# Nanobody mutations against a Clostridium helix-turn-helix domain protein

Target: MKKGEKLRLLRENKKLTREALGNEINYSPQMIYKIEVGEKEPSLKFLNTVIKYFEVPVSFFIDEVFDELFNDIRSKDLEDIIINKADLEYRGKILSREEREFILDSINKSLELYYKHININK

Starting nanobody (numbered sequentially): QVQLQESGGGLVQPGGSLRLSCAASGLTISNYFASWYRQAPGKERELVATTLPSGSNTQYADSVKGRFTISRDNAKNTVSLQMNSLKPEDTAVYYCNLLRVERRSIDQYWGQGTQVTVSS

Co-folded model of the target and the binder:
């Protein structure tokens, strides 16, 4: 999820119009709109104002792992879990990127063989 | 029902230590930003420390860097704040906060707070 979408969620969760939020943080509703839809990248000054007003950490806006947890990352997609989950372990060992890619390739090959087997025996 | 219960506050002398704990029930903390905030009398509530849901790093307010350590134990469903070298200016009510974005909504919870008083 992009920064603007996170801003929109924060604003709507407090049931604020863009005008109302703009009055609270001293920014125009048009500036808030442009940031929300991704037409303008929020400045550090803007982000600092927003994180103080909404009481969220700055990492809420910049942590891509949080974005993955928000959307379909919480889905049951095994590839996404294996590749993108932070500090994924197997038997107490944190897996490297190379190990994760090797595991995923092995899973894909195994599933391909399994599906060919099912199709042959049907 | 979601509940956050802080504990470990109290009265301590300057230079002393306290360990705050936040026990969560009604949810699993593993996918939440876990934070400690504090509010001194007559002041706005301020962020003290955050630990990310990724487990990749922590962030601290400048006023507590090197003295405070946030940690999480996802298996025990707890968040902790180790406070060392306490100063009178650390006197405040300390609040546990959990934050997550869940599809199209913000999922944010606050504890009721625990008082920390640093006084001679």
């Amino acid at each position: 999820m992009k920064k603007g979408e996170k801003l929109r969620l924060l604003r709507e969760n407090k049931k604020l119009t863009r005008e109302a939020l703009g009055n609270e943080i001293n920014y125009s509703p048009q500036m808030i709109y442009k940031i929300e839809v991704g037409e303008k990248e929020p400045s550090l000054k803007f982000l600092n104002t927003v994180i103080k007003y909404f009481e969220v950490p700055v990492s809420f806006f910049i942590d891509e792992v949080f974005d993955e947890l928000f959307n379909d990352i919480r889905s049951k997609d095994l590839e996404d879990i294996i590749i993108n989950k932070a500090d994924l372990e197997y038997r107490g060992k944190i897996l490297s990127r190379e190990e994760r890619e090797f595991i995923l390739d092995s899973i894909n090959k195994s599933l391909e063989l399994y599906y060919k087997h099912i199709n042959i025996n049907k | 029902q979601v509940q956050l219960q802080e504990s470990g506050g109290g009265l301590v002398q300057p230079g002393g230590s306290l360990r705050l704990s936040c026990a969560a029930s009604g949810l699993t903390i593993s996918n939440y930003f876990a934070s400690w905030y504090r509010q001194a009398p007559g002041k706005e509530r301020e962020l003290v420390a955050t630990t990310l849901p990724s487990g990749s790093n922590t962030q601290y307010a400048d006023s507590v860097k090197g003295r405070f350590t946030i940690s999480r134990d996802n298996a025990k469903n707890t968040v902790s704040l180790q406070m060392n070298s306490l100063k009178p200016e650390d006197t405040a009510v300390y609040y546990c906060n959990l934050l997550r974005v869940e599809r199209r909504s913000i999922d944010q919870y606050w504890g009721q707070g625990t008082q920390v008083t640093v006084s001679s």

All structures and binding changes described here are computational predictions, unconfirmed by experiment.

## Step 1: G55D and R100L

G55D with R100L leaves predicted binding essentially unchanged, so the starting nanobody remains the parent sequence. In CDR3, Arg100 grazes target Phe66, whereas Leu100 rests against Phe70 without evident benefit. CDR2 position 55 makes no lasting contact as either residue.

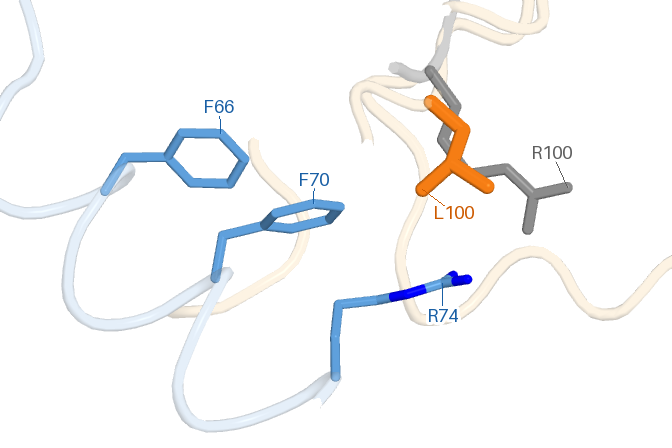
R100L near Phe66, Phe70 and Arg74, with the old side chain gray, the new orange and target residues blue. Throughout, dashed lines are the polar contacts of just the one model drawn; the text goes by what most predictions agree on, which may be fewer bonds.

## Step 2: Q59M and R100Q

Q59M with R100Q is predicted to bind more weakly and is discarded. Gln59 in CDR2 only brushes target Val58 and Ser59, as Arg100 does Phe66. The variant cannot be positioned reliably, and these marginal contacts do not explain the result.

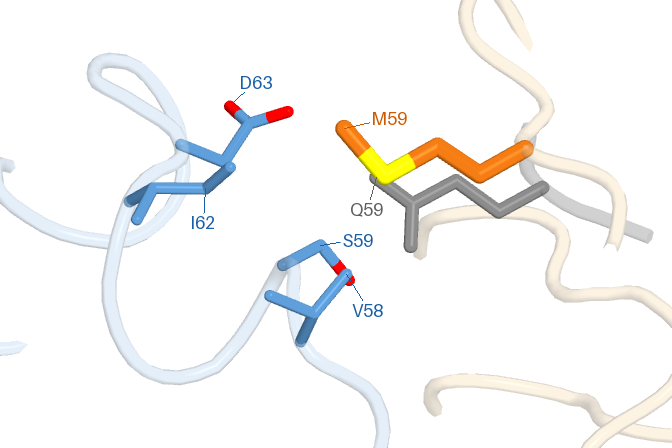
Q59M near Val58, Ser59, Ile62 and Asp63.

## Step 3: V101I and Q108Y

These CDR3 mutations, V101I and Q108Y, bring a large predicted loss and are dropped. Val101 sits among target Leu9, Phe60, Phe66 and Phe70, while Gln108 hydrogen-bonds to the Glu55 backbone. Either larger replacement might disturb its site, but the variant's placement is too uncertain to tell.

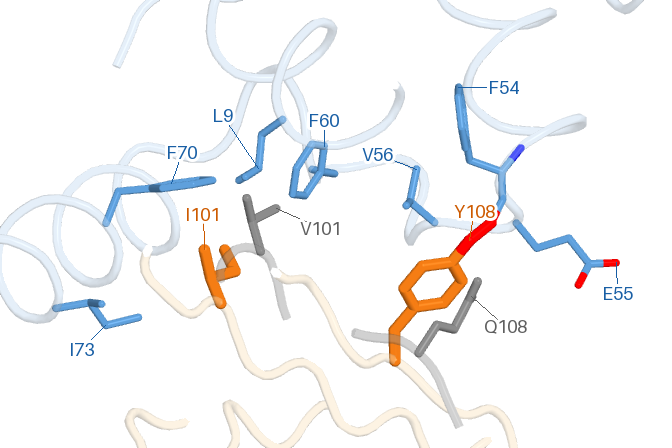
V101I and Q108Y with Leu9, Glu55, Phe60 and Phe70.

## Step 4: R100Y and V101L

R100Y with V101L performs about as well as the parent sequence in silico and is not adopted. Tyr100 finds no stable partner. Leu101 retains target Leu9 and Phe70 but leaves Phe60 and Phe66, so it still occupies part of the hydrophobic patch.

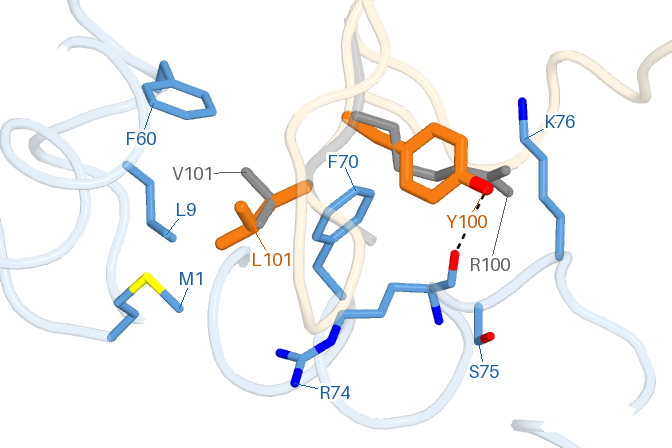
R100Y and V101L near Leu9, Phe60 and Phe70, with the old binder overlaid on the new pose.

## Step 5: I106V and D107S

I106V with D107S is expected to enhance affinity, and both enter the parent sequence. In CDR3, the smaller Val106 keeps target Leu9, Leu10 and Asn13 but releases Phe60, while binder Val101 now reaches Met1. Position 107 has no steady partner before or after. Easier loop seating or removal of a negative charge could be responsible.

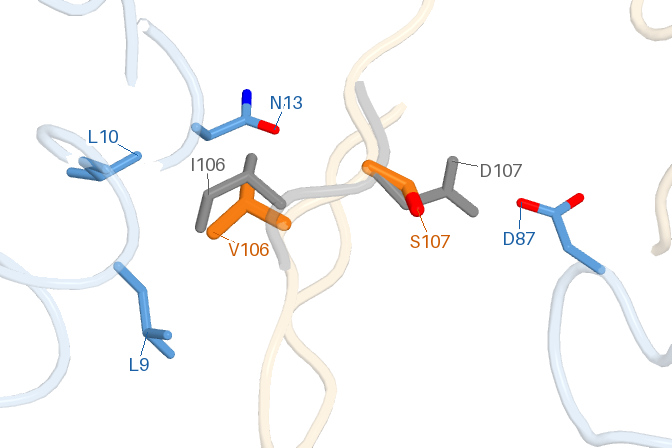
I106V and D107S with Leu9, Leu10, Asn13 and Asp87, with the old binder overlaid.

## Step 6: S54N and V101L

S54N with V101L outperforms the parent sequence in silico and replaces it. In CDR2, Asn54 lies against target Leu69, which Ser54 only skims. Leu101 preserves the contacts with Met1, Phe60, Phe66 and Phe70 and adds Lys6, while binder Val106 regains Phe60. Fuller packing may help, although V101L gave no predicted gain alongside R100Y.

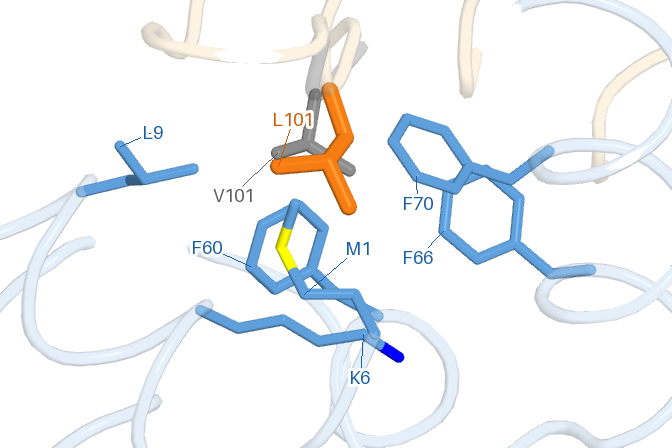
V101L among Met1, Lys6, Phe60, Phe66 and Phe70.

## Step 7: P53I and Q108K

P53I with Q108K is expected to reduce affinity and is set aside. In CDR2, Ile53 adds target Leu69 to the Phe66 contact of Pro53. Lys108 hydrogen-bonds to the backbone of Phe54 as well as Glu55. The added contacts do not explain the loss, but the binder shifts, and removing proline may loosen the loop.

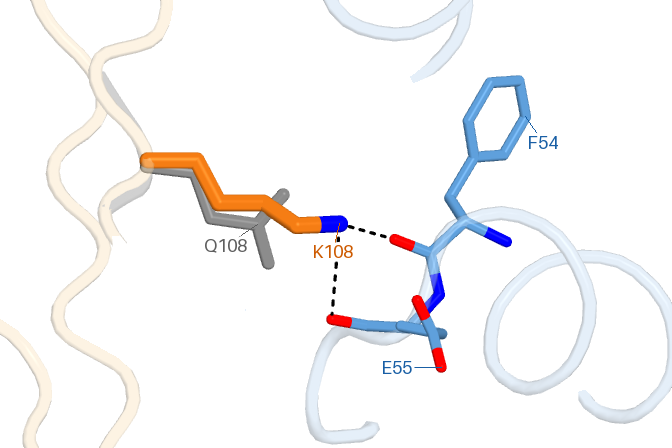
Q108K beside Phe54 and Glu55, with the old binder overlaid.

## Step 8: S35L and R103Q

The S35L and R103Q variant is predicted to bind far more weakly and is rejected. Gln103 removes a CDR3 positive charge close to target Arg74, which should be favorable. Ser35 in CDR1 lies just against target Pro57, where leucine may lack room. Without a dependable model of the complex, this remains conjecture.

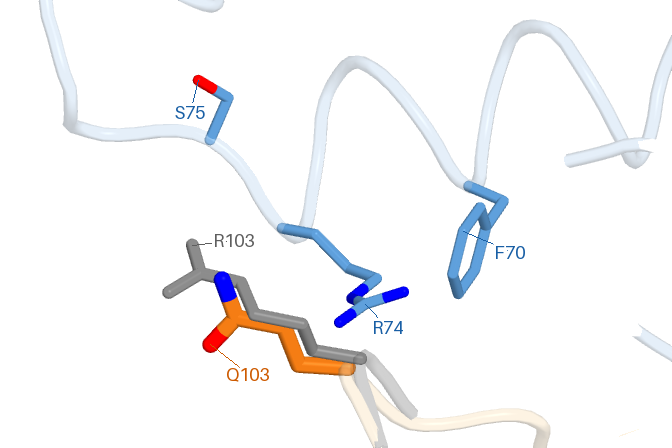
R103Q near Phe70, Arg74 and Ser75, with the variant placed on the earlier pose.

## Step 9: F33M and L52F

F33M with L52F underperforms in silico, leaving the parent sequence in place. Phe33 in CDR1 spans target Pro57, Ser59, Phe60 and Phe66, whereas Met33 retains only Pro57 and Phe66. In CDR2, Phe52 extends the Asp63 contact of Leu52 to Ser59, Phe66 and Leu69, but apparently cannot make up for the ring lost at position 33.

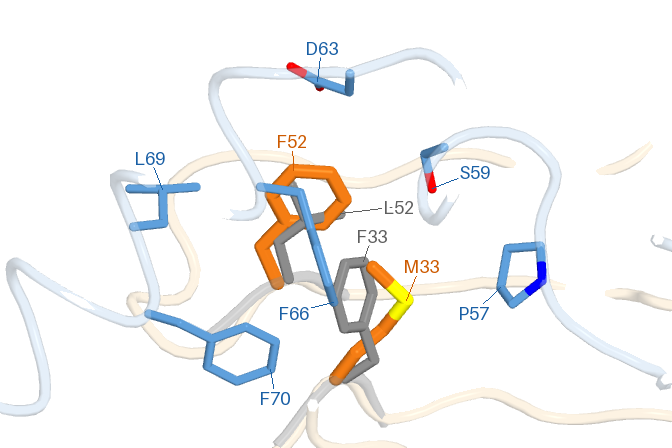
F33M and L52F with Pro57, Ser59, Asp63 and Phe66, with the old binder overlaid.

## Step 10: L52F and S56K

A large predicted loss follows L52F with S56K, and neither is kept. Phe52 touches target Ser59 and Asp63, Lys56 gives up the faint Val65 contact of Ser56, and binder Val106 loses Phe60. These modest changes do not account for the size of the effect.

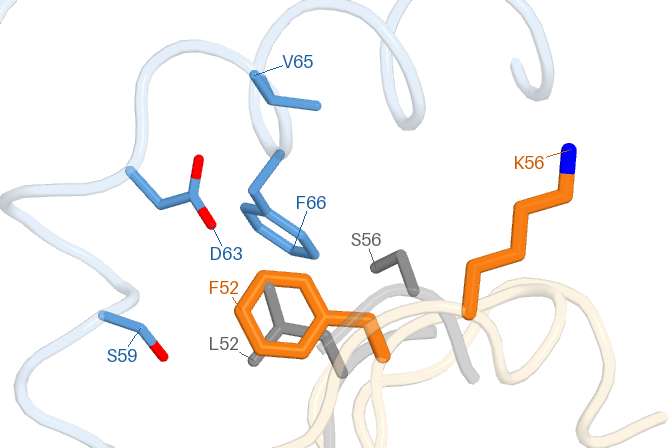
L52F and S56K near Ser59, Asp63 and Val65.

## Step 11: Y32A and R103A

Y32A with R103A is predicted to bind more tightly and becomes the parent sequence. Arg103 sits near the like charge of target Arg74. Ala103 instead nestles against Arg74, Asp77 and Asp80, and its backbone hydrogen-bonds to Arg74.

The binder shifts, and its Arg104 forms a salt bridge with Asp80, although it also approaches Arg74. Gln108 gains a hydrogen bond to the target Phe54 backbone, while Leu101 leaves Met1 and Lys6. A small, neutral residue at 103 plausibly lets CDR3 draw closer. CDR1 position 32 makes no steady contact either way, but an indirect contribution is possible.

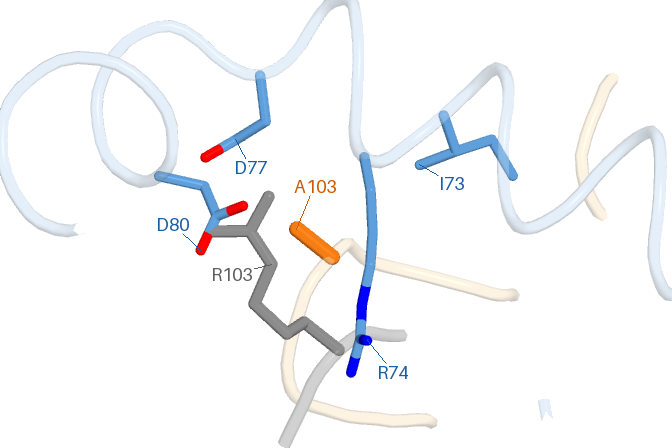
R103A with Ile73, Arg74, Asp77 and Asp80, with the old binder overlaid.

## Step 12: L101Y and R104S

L101Y with R104S gives a predicted loss and is not retained. Tyr101 keeps target Phe66 and Phe70, exchanging Ile73 for Leu9 and Phe60. Ser104 forfeits the Asp80 salt bridge and Asn84 contact, and merely grazes Leu9. Binder Ala103 also loses its hydrogen bond to Arg74, suggesting that the loop tip has come loose.

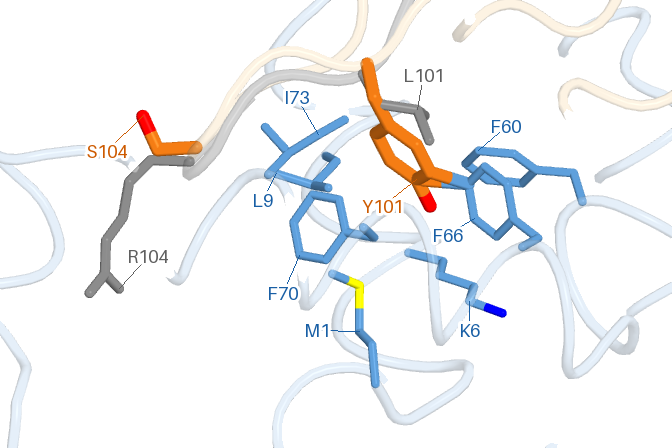
L101Y and R104S with Leu9, Phe60, Phe66, Phe70 and Ile73.

## Step 13: L101H and R104K

L101H with R104K is expected to reduce affinity, and the parent sequence stands. The more polar His101 contacts target Phe60 and Phe66 but leaves Phe70 and Ile73. Lys104 loses Asp80 and Asn84 despite keeping its charge. Binder Ala103 loses Asp77 and the Arg74 hydrogen bond, and Pro53 loses Leu69. Either mutation could unseat the loop.

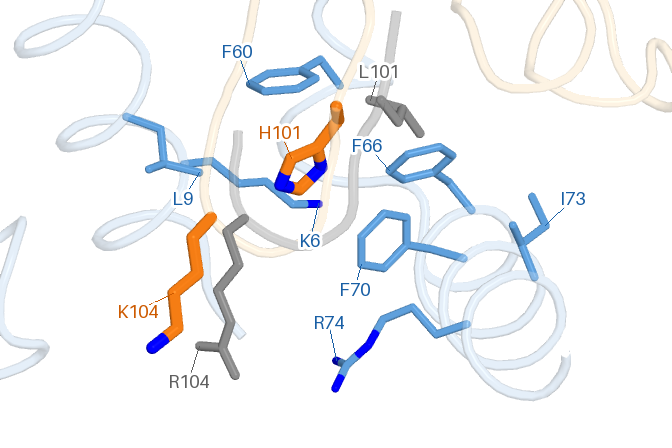
L101H and R104K with Phe60, Phe66, Phe70, Ile73 and Arg74.

## Step 14: L52N and N57Y

Predicted binding holds steady with L52N and N57Y, which are not carried forward. These CDR2 positions effectively swap roles: Asn52 takes over the hydrogen bond to target Asp63 from Asn57, and Tyr57 covers Ser59 in place of Leu52. Binder Phe33 gains Asp63, and Arg104 moves away from Arg74 and forms a salt bridge with Glu79, with no net benefit.

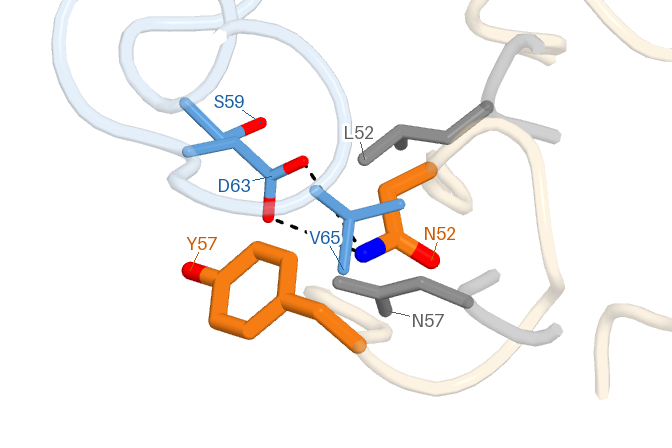
L52N and N57Y near Ser59, Asp63 and Val65.

## Step 15: N31L and L52M

N31L with L52M matches the parent sequence in silico and does not replace it. In CDR1, Leu31 adds target Leu69 to the Ile73 contact of Asn31, while Met52 preserves Ser59 and Asp63. Binder Ala103 and Arg104 draw away from Arg74, and the Asp80 salt bridge breaks, perhaps offsetting the extra hydrophobic contact.

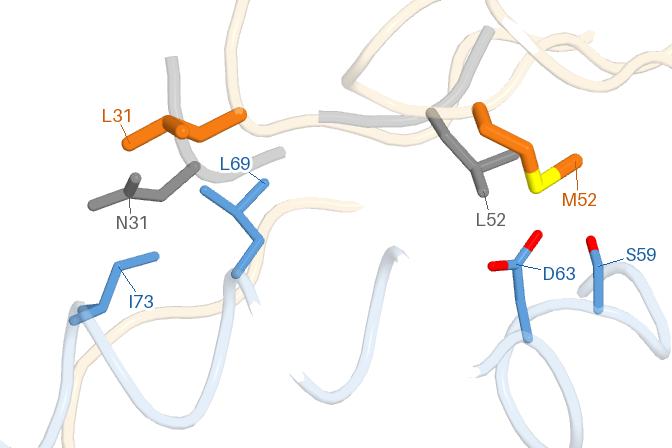
N31L and L52M with Ser59, Asp63, Leu69 and Ile73.

## Step 16: L52S and L99F

L52S with L99F is predicted to bind more weakly and is discarded. Ser52 loses target Ser59 and Asp63, probably because it is too short. In CDR3, Phe99 adds Leu10 to the Val56 and Phe60 contacts of Leu99, but framework Leu47 parts from target Pro57, hinting at crowding.

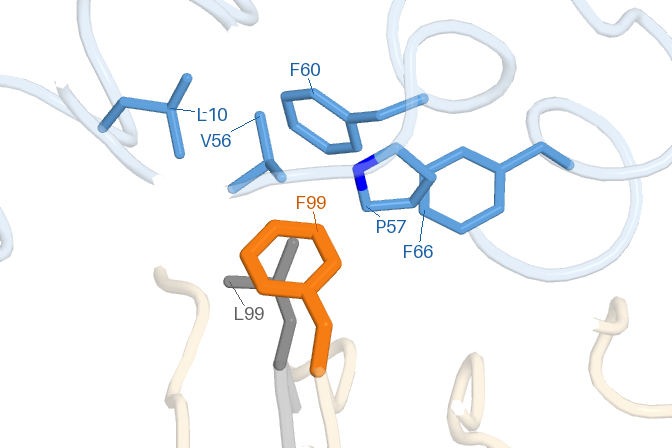
L99F among Leu10, Val56, Pro57 and Phe60.

## Final design

The best design carries Y32A, S54N, V101L, R103A, I106V and D107S. It far outperforms the starting nanobody in silico, and its interface is modelled with moderate confidence.

Final sequence: QVQLQESGGGLVQPGGSLRLSCAASGLTISNAFASWYRQAPGKERELVATTLPNGSNTQYADSVKGRFTISRDNAKNTVSLQMNSLKPEDTAVYYCNLLRLEARSVSQYWGQGTQVTVSS

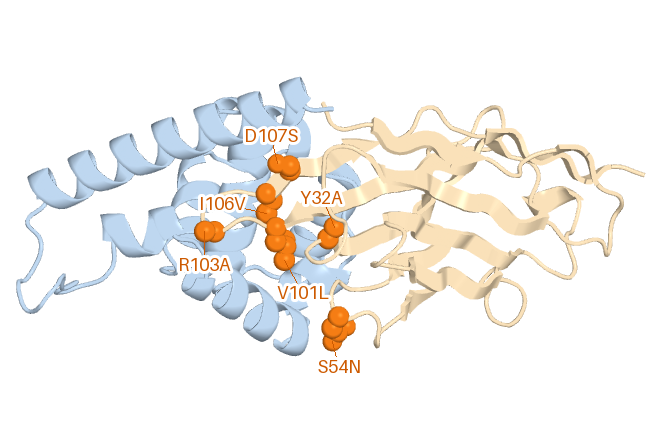
The final complex, with the target pale blue, the binder pale orange and mutated side chains as orange spheres.

## What the predictions favor

The predictions favor hydrophobic coverage of the target surface formed by Leu9, Leu10, Val56, Pro57, Phe60, Phe66 and Phe70. The binder supplies aromatic Phe33 and aliphatic Leu99, Leu101 and Val106, with Leu47 and Thr50 against Pro57 and Pro53 against Leu69.

Polar contacts flank this core. Binder Tyr37, Arg45, Gln108 and Trp110 surround target Glu55, and CDR2 offers a hydrogen bond to Asp63, with a medium-sized residue at 52. Near target Arg74 and Asp80, the preferred arrangement is a small, neutral residue at 103 followed by arginine at 104.

Changes to avoid include removing the ring at 33, adding bulk at 35, 99 or 108, placing phenylalanine or serine at 52, and putting polar rings at 101 while replacing Arg104. Because every mutation was tested in a pair, these preferences are inferences about individual positions.